Replacements in a minibinder against a bacterial NifU N-terminal domain

A lone tyrosine was the only aromatic residue in the target site, a mostly helical surface where leucines and isoleucines lay between charged side chains. The target was the bacterial NIF system FeS cluster assembly NifU N-terminal domain-containing protein, and the binder was a minibinder of 82 residues. All structures and effects described here were model predictions, untested by experiment.

Target sequence: MDRQLQIQILLDHYERPRHRGALEEADVRMPGGNPGCGDVVTIHLKGAEDHSHIEDVTYEGEGCTISMAAASMILEEVHEKNLTMDEVLRMDYNEMIDKLGRQIVASRPKCATLGLGTLKAAIRKYQKDRRLDAAGVERPDSGDGLVFGEGAEEAARRDRE

Starting binder sequence: SLREFLRAFDAFFDRFAKIDSDDEAIRFLRDFIREYDDEFSRLLRALLSFRGNFTKEDFEFALRFLRRRFEERLRDDDDDDD

This is the structural model for those sequences.
Amino acid sequence: MDRQLQIQILLDHYERPRHRGALEEADVRMPGGNPGCGDVVTIHLKGAEDHSHIEDVTYEGEGCTISMAAASMILEEVHEKNLTMDEVLRMDYNEMIDKLGRQIVASRPKCATLGLGTLKAAIRKYQKDRRLDAAGVERPDSGDGLVFGEGAEEAARRDRE
Amino acid sequence: SLREFLRAFDAFFDRFAKIDSDDEAIRFLRDFIREYDDEFSRLLRALLSFRGNFTKEDFEFALRFLRRRFEERLRDDDDDDD
Repeated sequence: MDRQLQIQILLDHYERPRHRGALEEADVRMPGGNPGCGDVVTIHLKGAEDHSHIEDVTYEGEGCTISMAAASMILEEVHEKNLTMDEVLRMDYNEMIDKLGRQIVASRPKCATLGLGTLKAAIRKYQKDRRLDAAGVERPDSGDGLVFGEGAEEAARRDRE
Repeated sequence: SLREFLRAFDAFFDRFAKIDSDDEAIRFLRDFIREYDDEFSRLLRALLSFRGNFTKEDFEFALRFLRRRFEERLRDDDDDDD
């Protein structure tokens, strides 16, 4: 991968973000963050009628250049390739970091993985909610606090592998 | 104004390109951002996230890319006024 092309893509996504904004009829709104650095992303996910494809997905957030650009790039790929939820859950963080430019983002792996990690968390909640609905089980109260750091935990685990 | 920023940017870049040391070049970039603290310098601040991962050549490429984007904004403003 051409290094200059990787730099251009990151800066383009930072300056001109794709799929940024709230999603009014989202099925899941999943906040994620890196507790030590103030990066925050919220994934808005709406599933298709088959509960397997994604009807729409957007993000909101504040963070460093890498975290915001990476979120934009992941959501662009999800939309352009019409990825299913299971395909997104199978996305490898190391392959994603290689697409971003590993040597460019190597000092900031938690930033680079925040968007994908939060998206996977949103998908897991979506799928859990659908299983509970199908079983006729009442969903737990949503009064539980917002979860920060989930993407960071997955990135740390994957980096050790 | 954007035109005034771009004139300052071009003078800055001519000197930046002549600095051989990565550390000196980064300090010079940081000083420029601080001196011209406006809405356009915010995009240059994003480049500082890559210090330690960017060579001086990487910074030169990124600065040229952002220069083209500033030029595009200038042309858009002129078209909107017309």

The binder met the target through helix 3, helix 4 and the loop between them. Each mutant was made from the parent, the best design at that point, and compared with it. Replacements always refer to binder residues.

Tyr36Asn + Asp58Glu was predicted to be severely damaging. In the parent, Asp58 of helix 4 lay against the target's Arg3 and Ile7 and formed a salt bridge with Arg3, while the loop residue Tyr36 had no lasting contact with the target. The mutant could not be placed reliably on the target, and the effects of its replacements could not be separated. The starting design remained the parent.

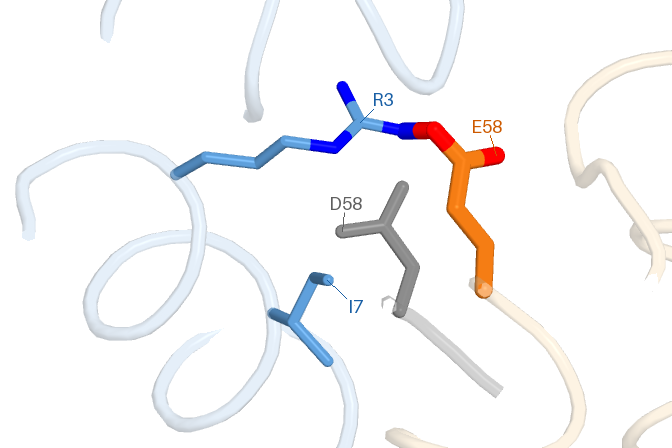
Asp58Glu beside the target's Arg3 and Ile7, with the old side chain in gray, the new one in orange and target residues in blue. Dashes in these pictures mark polar contacts in a single prediction; the description keeps to bonds found in a majority of the models.

Phe12Ala was expected to reduce affinity and was dropped. Neither side chain at this helix 1 position engaged the target, yet the binder's Ala46 and Ser49 lost their hydrogen bonds to the target's Thr65, and Ala46 no longer packed against it. The large ring may have supported helix 3 from within the fold.

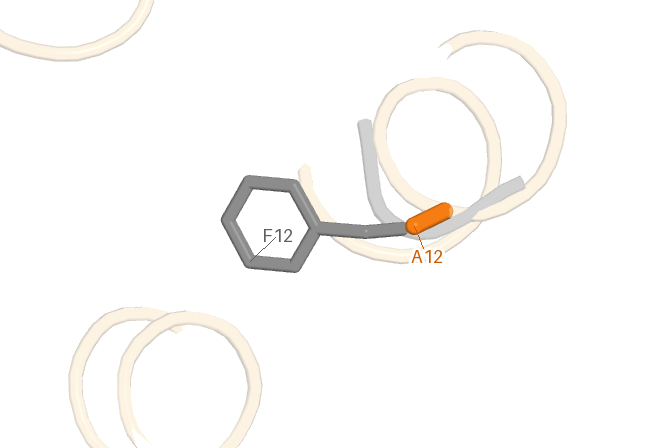
Phe12Ala, with no target residue near enough to be drawn.

For Leu43Ile + Phe54Leu + Asp58Glu, the prediction was reduced affinity. In helix 3, Leu43 had rested on the target's Tyr14 and Glu15, whereas Ile43 met Leu11 and Glu15. Loop residue Leu54 kept Ile7 but lost Ile104, and Glu58 kept the Arg3 salt bridge but lost Ile7. The binder's Asn53 also let go of Ile104 and Ser107, and its Phe61 of Ile7. Thinner cover over the target's isoleucines was a plausible cause, though no single replacement could be blamed. The set was discarded.

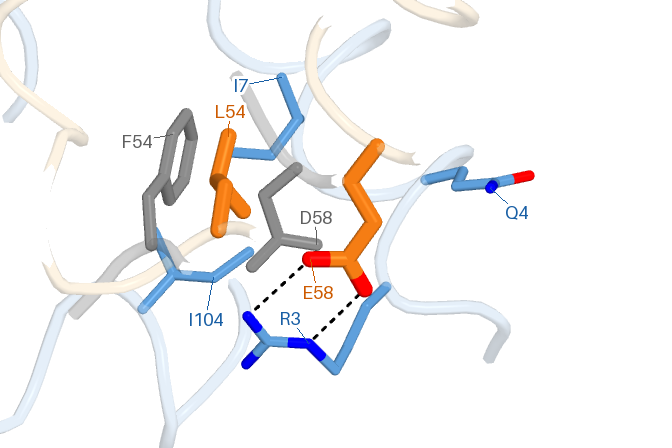
Asp58Glu and Phe54Leu with the target's Arg3, Gln4, Ile7 and Ile104.

Asp58Tyr was predicted to be highly damaging and was not kept. No dependable model of the complex emerged. Tyrosine put a bulky neutral ring where a small carboxylate had paired with the target's Arg3, so lost charge, crowding or both may have been responsible.

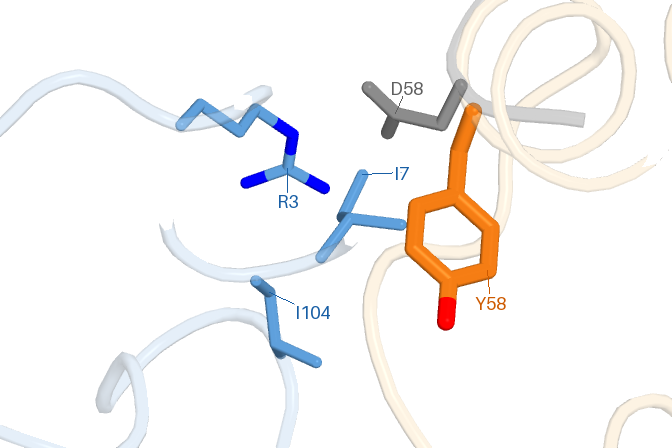
Asp58Tyr laid onto the parent's pose, near the target's Arg3, Ile7 and Ile104.

Phe61Tyr was expected to lower affinity, so phenylalanine stayed. This helix 4 ring had lain across the target's Gln4, Ile7 and Gln8. Tyrosine still touched Gln4 and made a hydrogen bond to Gln8, but gave up the packing on Ile7 and Gln8. The new polar bond apparently did not repay that loss.

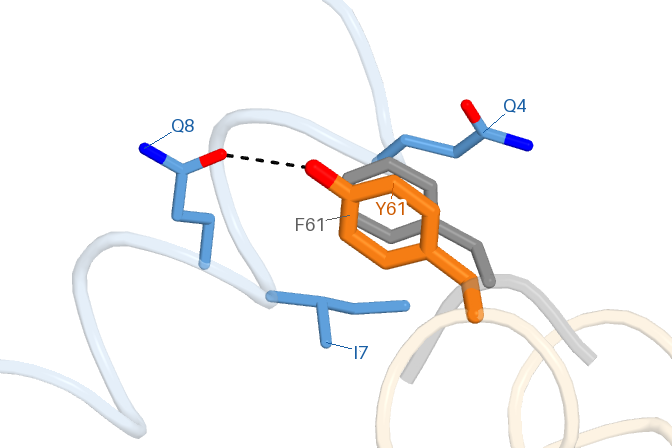
Phe61Tyr against the target's Gln4, Ile7 and Gln8.

With Arg69His, a large reduction in affinity was expected. Arg69, in helix 4, had formed salt bridges with the target's Asp12 and Glu15 and packed against Glu15 and Arg16, despite sharing the latter's charge. The mutant's position on the target was uncertain. Histidine, shorter and mostly neutral, probably could not serve that acidic pair, and the parent stood.

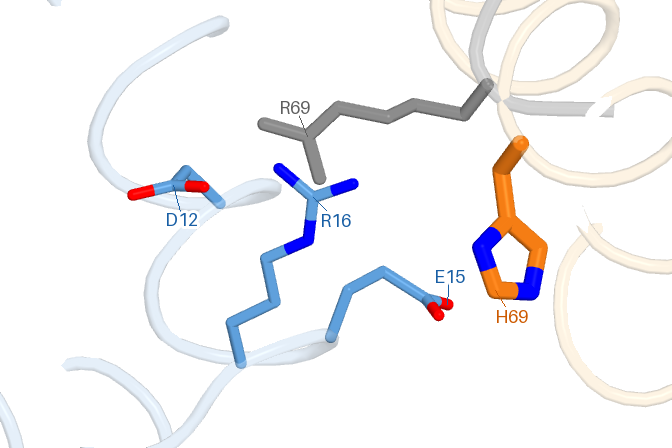
Arg69His with the target's Asp12, Glu15 and Arg16.

Arg69Asp was predicted to be severely damaging too, and was rejected. Again the model settled on no trustworthy arrangement. An acid might in principle have suited the target's Arg16, but it would also have faced Asp12 and Glu15 with their own charge. Together with the histidine mutant, this suggested that the position needed a long, positive side chain.

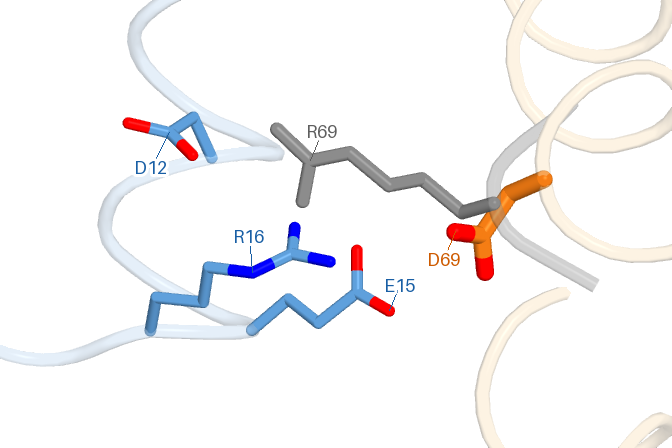
Arg69Asp with the target's Asp12, Glu15 and Arg16.

Phe50Trp + Arg69Asn was expected to reduce affinity sharply, and neither replacement was retained. The complex was too uncertain for new contacts to be read. Phe50, in helix 3, had nestled against the target's Thr65, Ile66 and Ile104, where tryptophan might have been too large. However, asparagine removed the charge at position 69, which could have been enough by itself, so the effect of tryptophan remained unknown.

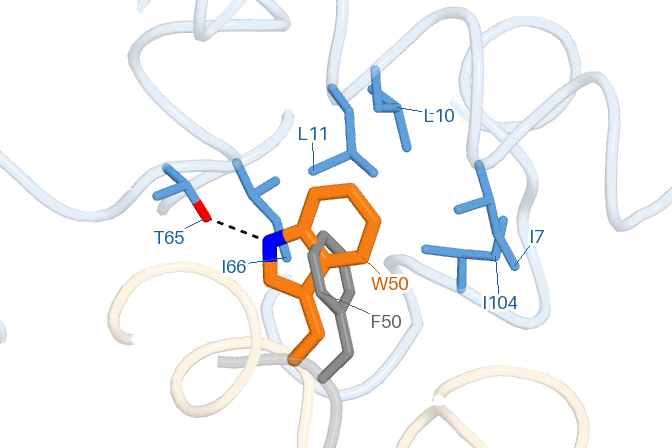
Phe50Trp among the target's Ile7, Leu10, Leu11, Thr65, Ile66 and Ile104.

Arg68Val was predicted to be tolerated, with affinity about unchanged. Arg68 of helix 4 had only grazed the target's Gln8, and valine made no persistent contact, while the neighbouring Arg69 gained packing on the target's Asp12. This arginine seemed to contribute little to the interface. Lacking a clear gain, the replacement was not carried forward.

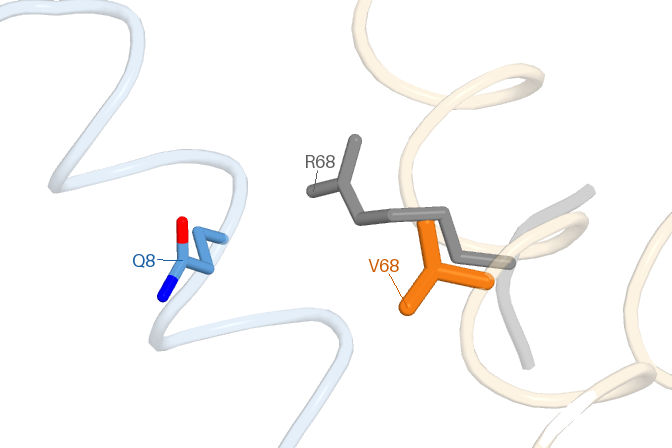
Arg68Val near the target's Gln8.

A large loss of affinity was expected for Asp58Gly, which was set aside. The mutant had no well-defined placement on the target. Glycine removed the carboxylate that paired with the target's Arg3 and may also have loosened helix 4. Since a large and a minimal neutral residue had both fared badly, the missing charge was the simplest shared explanation.

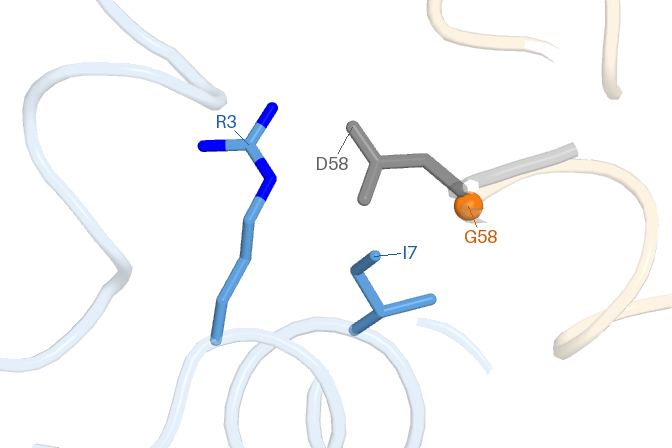
Asp58Gly laid onto the parent's pose, beside the target's Arg3 and Ile7.

Asp37Pro was predicted to be neutral. Neither residue at this loop position held on to the target, and the loop apparently accommodated proline's restricted backbone. The starting design continued as the parent.

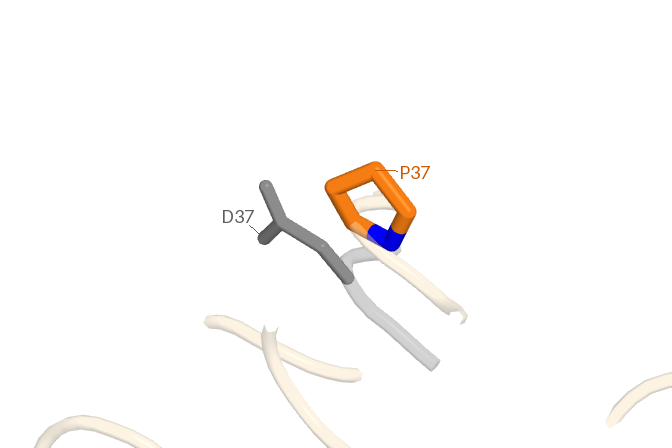
Asp37Pro, with no target residue within drawing distance.

Asn53Val + Asp58Glu was expected to enhance affinity and became the new parent. In the loop, Asn53 had hydrogen-bonded to the target's Ser107 and to the backbone of Ile104. Valine gave up those bonds but kept the backbone hydrogen bond to Arg3 and the packing on Ile104, a natural partner for a nonpolar side chain. Glu58 preserved the Arg3 salt bridge and the packing on Arg3 and Ile7. Elsewhere, the binder's Arg42 gained a hydrogen bond to Tyr14, Arg69 packed on Asp12 and Arg73 on Glu15, while Ser49 lost its bond to Thr65. Neither replacement could be credited alone, but the result suggested that Glu58 had not by itself sunk the earlier mutants containing it.

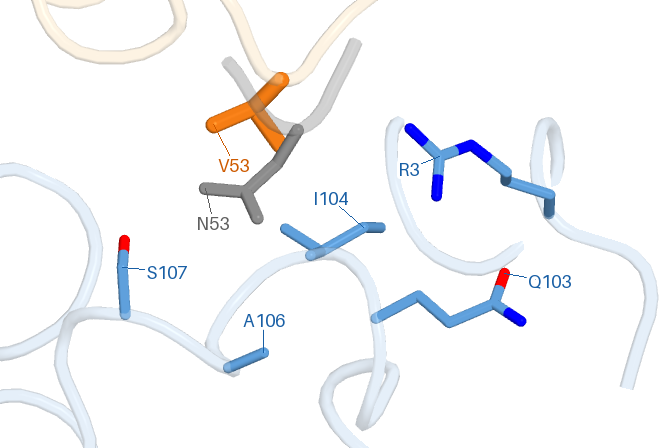
Asn53Val with the target's Arg3, Gln103, Ile104, Ala106 and Ser107.

Ala46Gly, made on this new parent, was predicted to be advantageous and was carried forward. The helix 3 alanine had packed on the target's Tyr14 and Thr65, and glycine kept only the backbone hydrogen bond to Thr65. The binder's Arg42 now bonded to Tyr14 through a backbone hydrogen bond, and Leu66 reached Glu15, while Leu47 lost Leu11 and Phe54 lost Ile104. Glycine usually costs helix stability, but removing the methyl group may have let helix 3 settle differently against the target. The mixed contact changes did not fully explain the gain.

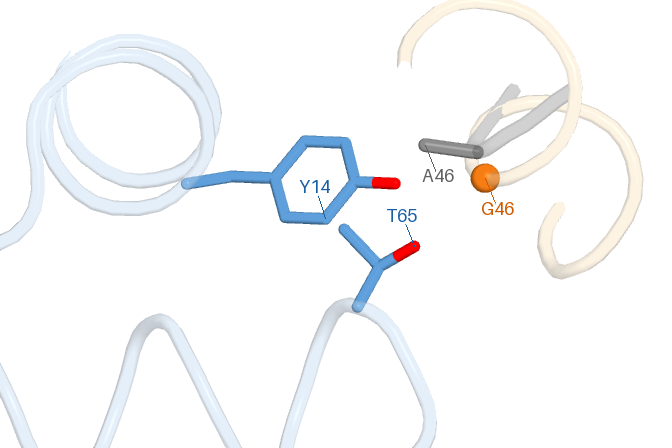
Ala46Gly next to the target's Tyr14 and Thr65.

Glu58Leu + Ala62Val + Arg69His was expected to reduce affinity greatly, and the parent was unchanged. No credible bound arrangement was found. The mutant lacked the acid facing the target's Arg3 and the base facing Asp12 and Glu15, and it enlarged a helix 4 alanine that had touched Leu11. Arg69His alone had been heavily damaging in the earlier prediction, so little could be learned about the accompanying replacements.

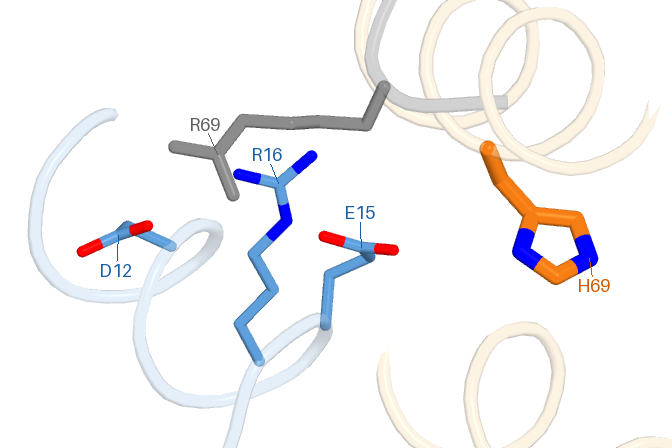
Arg69His laid onto the parent's pose, by the target's Asp12, Glu15 and Arg16.

Phe61Arg + Glu72Tyr was predicted to be very damaging and was abandoned. Arg61 touched the target's Gln4 but lost the ring's contacts with Ile7 and Gln8. Further along helix 4, Glu72 had formed a salt bridge with the target's Arg16, whereas tyrosine found no stable partner. The binder's Phe65 also lost Gln8, and its Arg69 stopped packing on Arg16. Lost nonpolar contact and lost charge pairing may both have contributed.

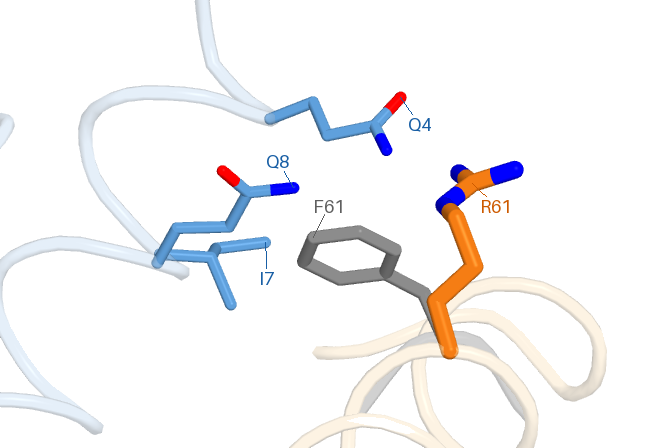
Phe61Arg with the target's Gln4, Ile7 and Gln8.

Phe54Ala was expected to reduce affinity, and the ring was retained. It had packed on the target's Ile7, while alanine merely brushed Arg3 and Ile7. The binder's Phe50 gained Ile7 and Leu11 but left Ile66, and Leu47 regained Leu11. Glu58 lost Ile7, and Arg42 lost its backbone bond to Tyr14. The interface appeared to rearrange around the gap without making up for it.

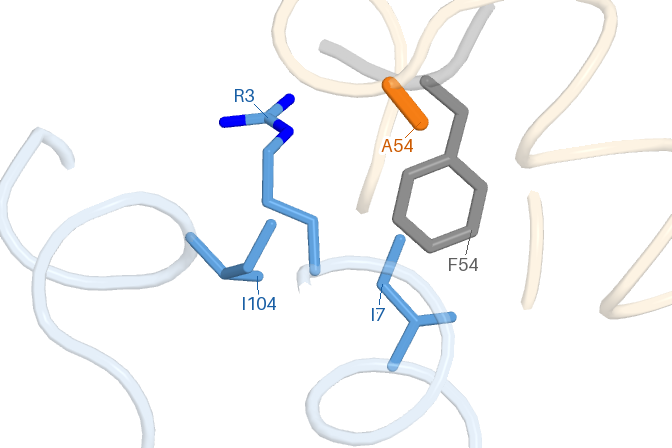
Phe54Ala near the target's Arg3, Ile7 and Ile104.

For Phe61His, affinity was also expected to fall, and the parent was kept. The smaller, more polar ring made only a glancing contact with the target's Gln4 and no longer packed on Ile7 or Gln8. Tyrosine, arginine and histidine had all lost that packing, which pointed to a need for a nonpolar ring here.

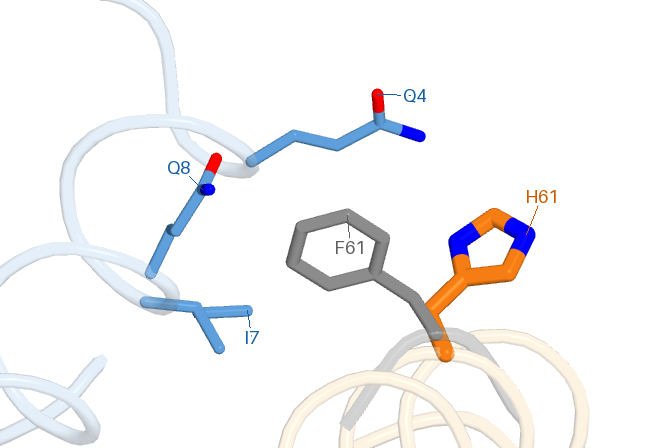
Phe61His with the target's Gln4, Ile7 and Gln8.

Lys18Arg + Phe40Glu + Asp81Ser was predicted to be advantageous and was adopted. These positions lay in helices 1, 3 and 4, respectively, and none engaged the target before or after. The contacts did not explain the gain, which could not be assigned to any one replacement.

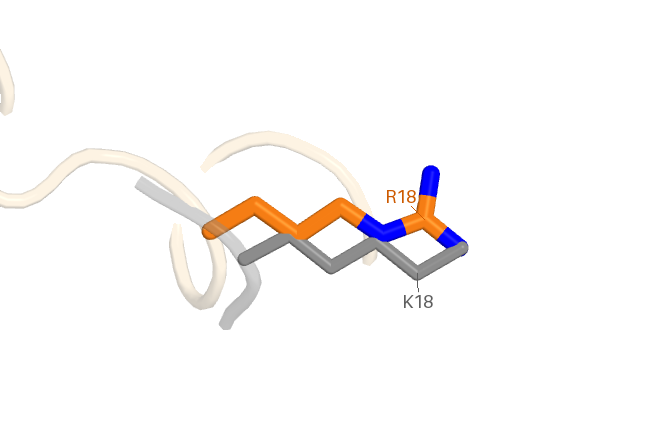
Lys18Arg, with no target residue close enough to appear.

This mutant was the best design overall, carrying Lys18Arg + Phe40Glu + Ala46Gly + Asn53Val + Asp58Glu + Asp81Ser. Its interface was modelled with confidence, and it was expected to have much higher affinity than the starting design.

Final binder sequence: SLREFLRAFDAFFDRFARIDSDDEAIRFLRDFIREYDDEESRLLRGLLSFRGVFTKEEFEFALRFLRRRFEERLRDDDDDSD

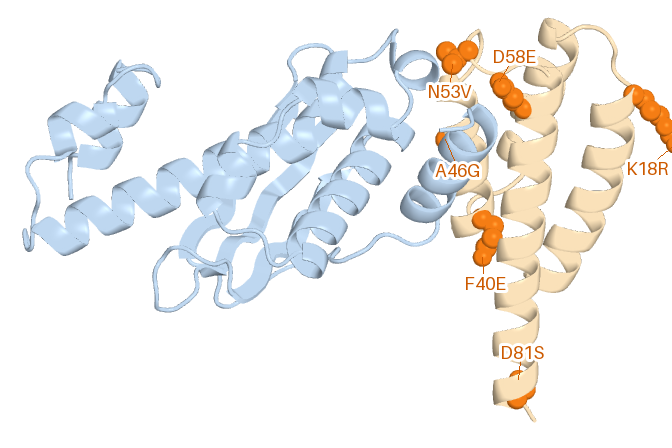
The whole final complex, with the target in pale blue, the binder in pale orange and side chains that differ from the start as orange spheres.

Overall, the predictions favored a nonpolar centre flanked by matched charges. They called for an acid at binder position 58 facing the target's Arg3, and arginine at 69 facing Asp12 and Glu15. The best design also paired its Glu72 with Arg16 and its Arg73 with Glu15, though neither was varied alone. In the centre, phenylalanine was favored at 54 and 61, over the target's Ile7. Binder Phe50 covered Leu10, Thr65, Ile66 and Ile104, Phe65 covered Gln8, Leu11 and Asp12, and Leu43 rested on Tyr14 and Glu15, but their individual contributions were not isolated. Glycine was preferred to alanine at 46, beside the target's Thr65, and valine at 53, against Ile104, was favored in combination with Glu58. The changes to avoid, by these predictions, were neutral residues at 58, short neutral or acidic ones at 69, more polar ones at 61, and cutting Phe54 or the non-contacting Phe12 back to alanine.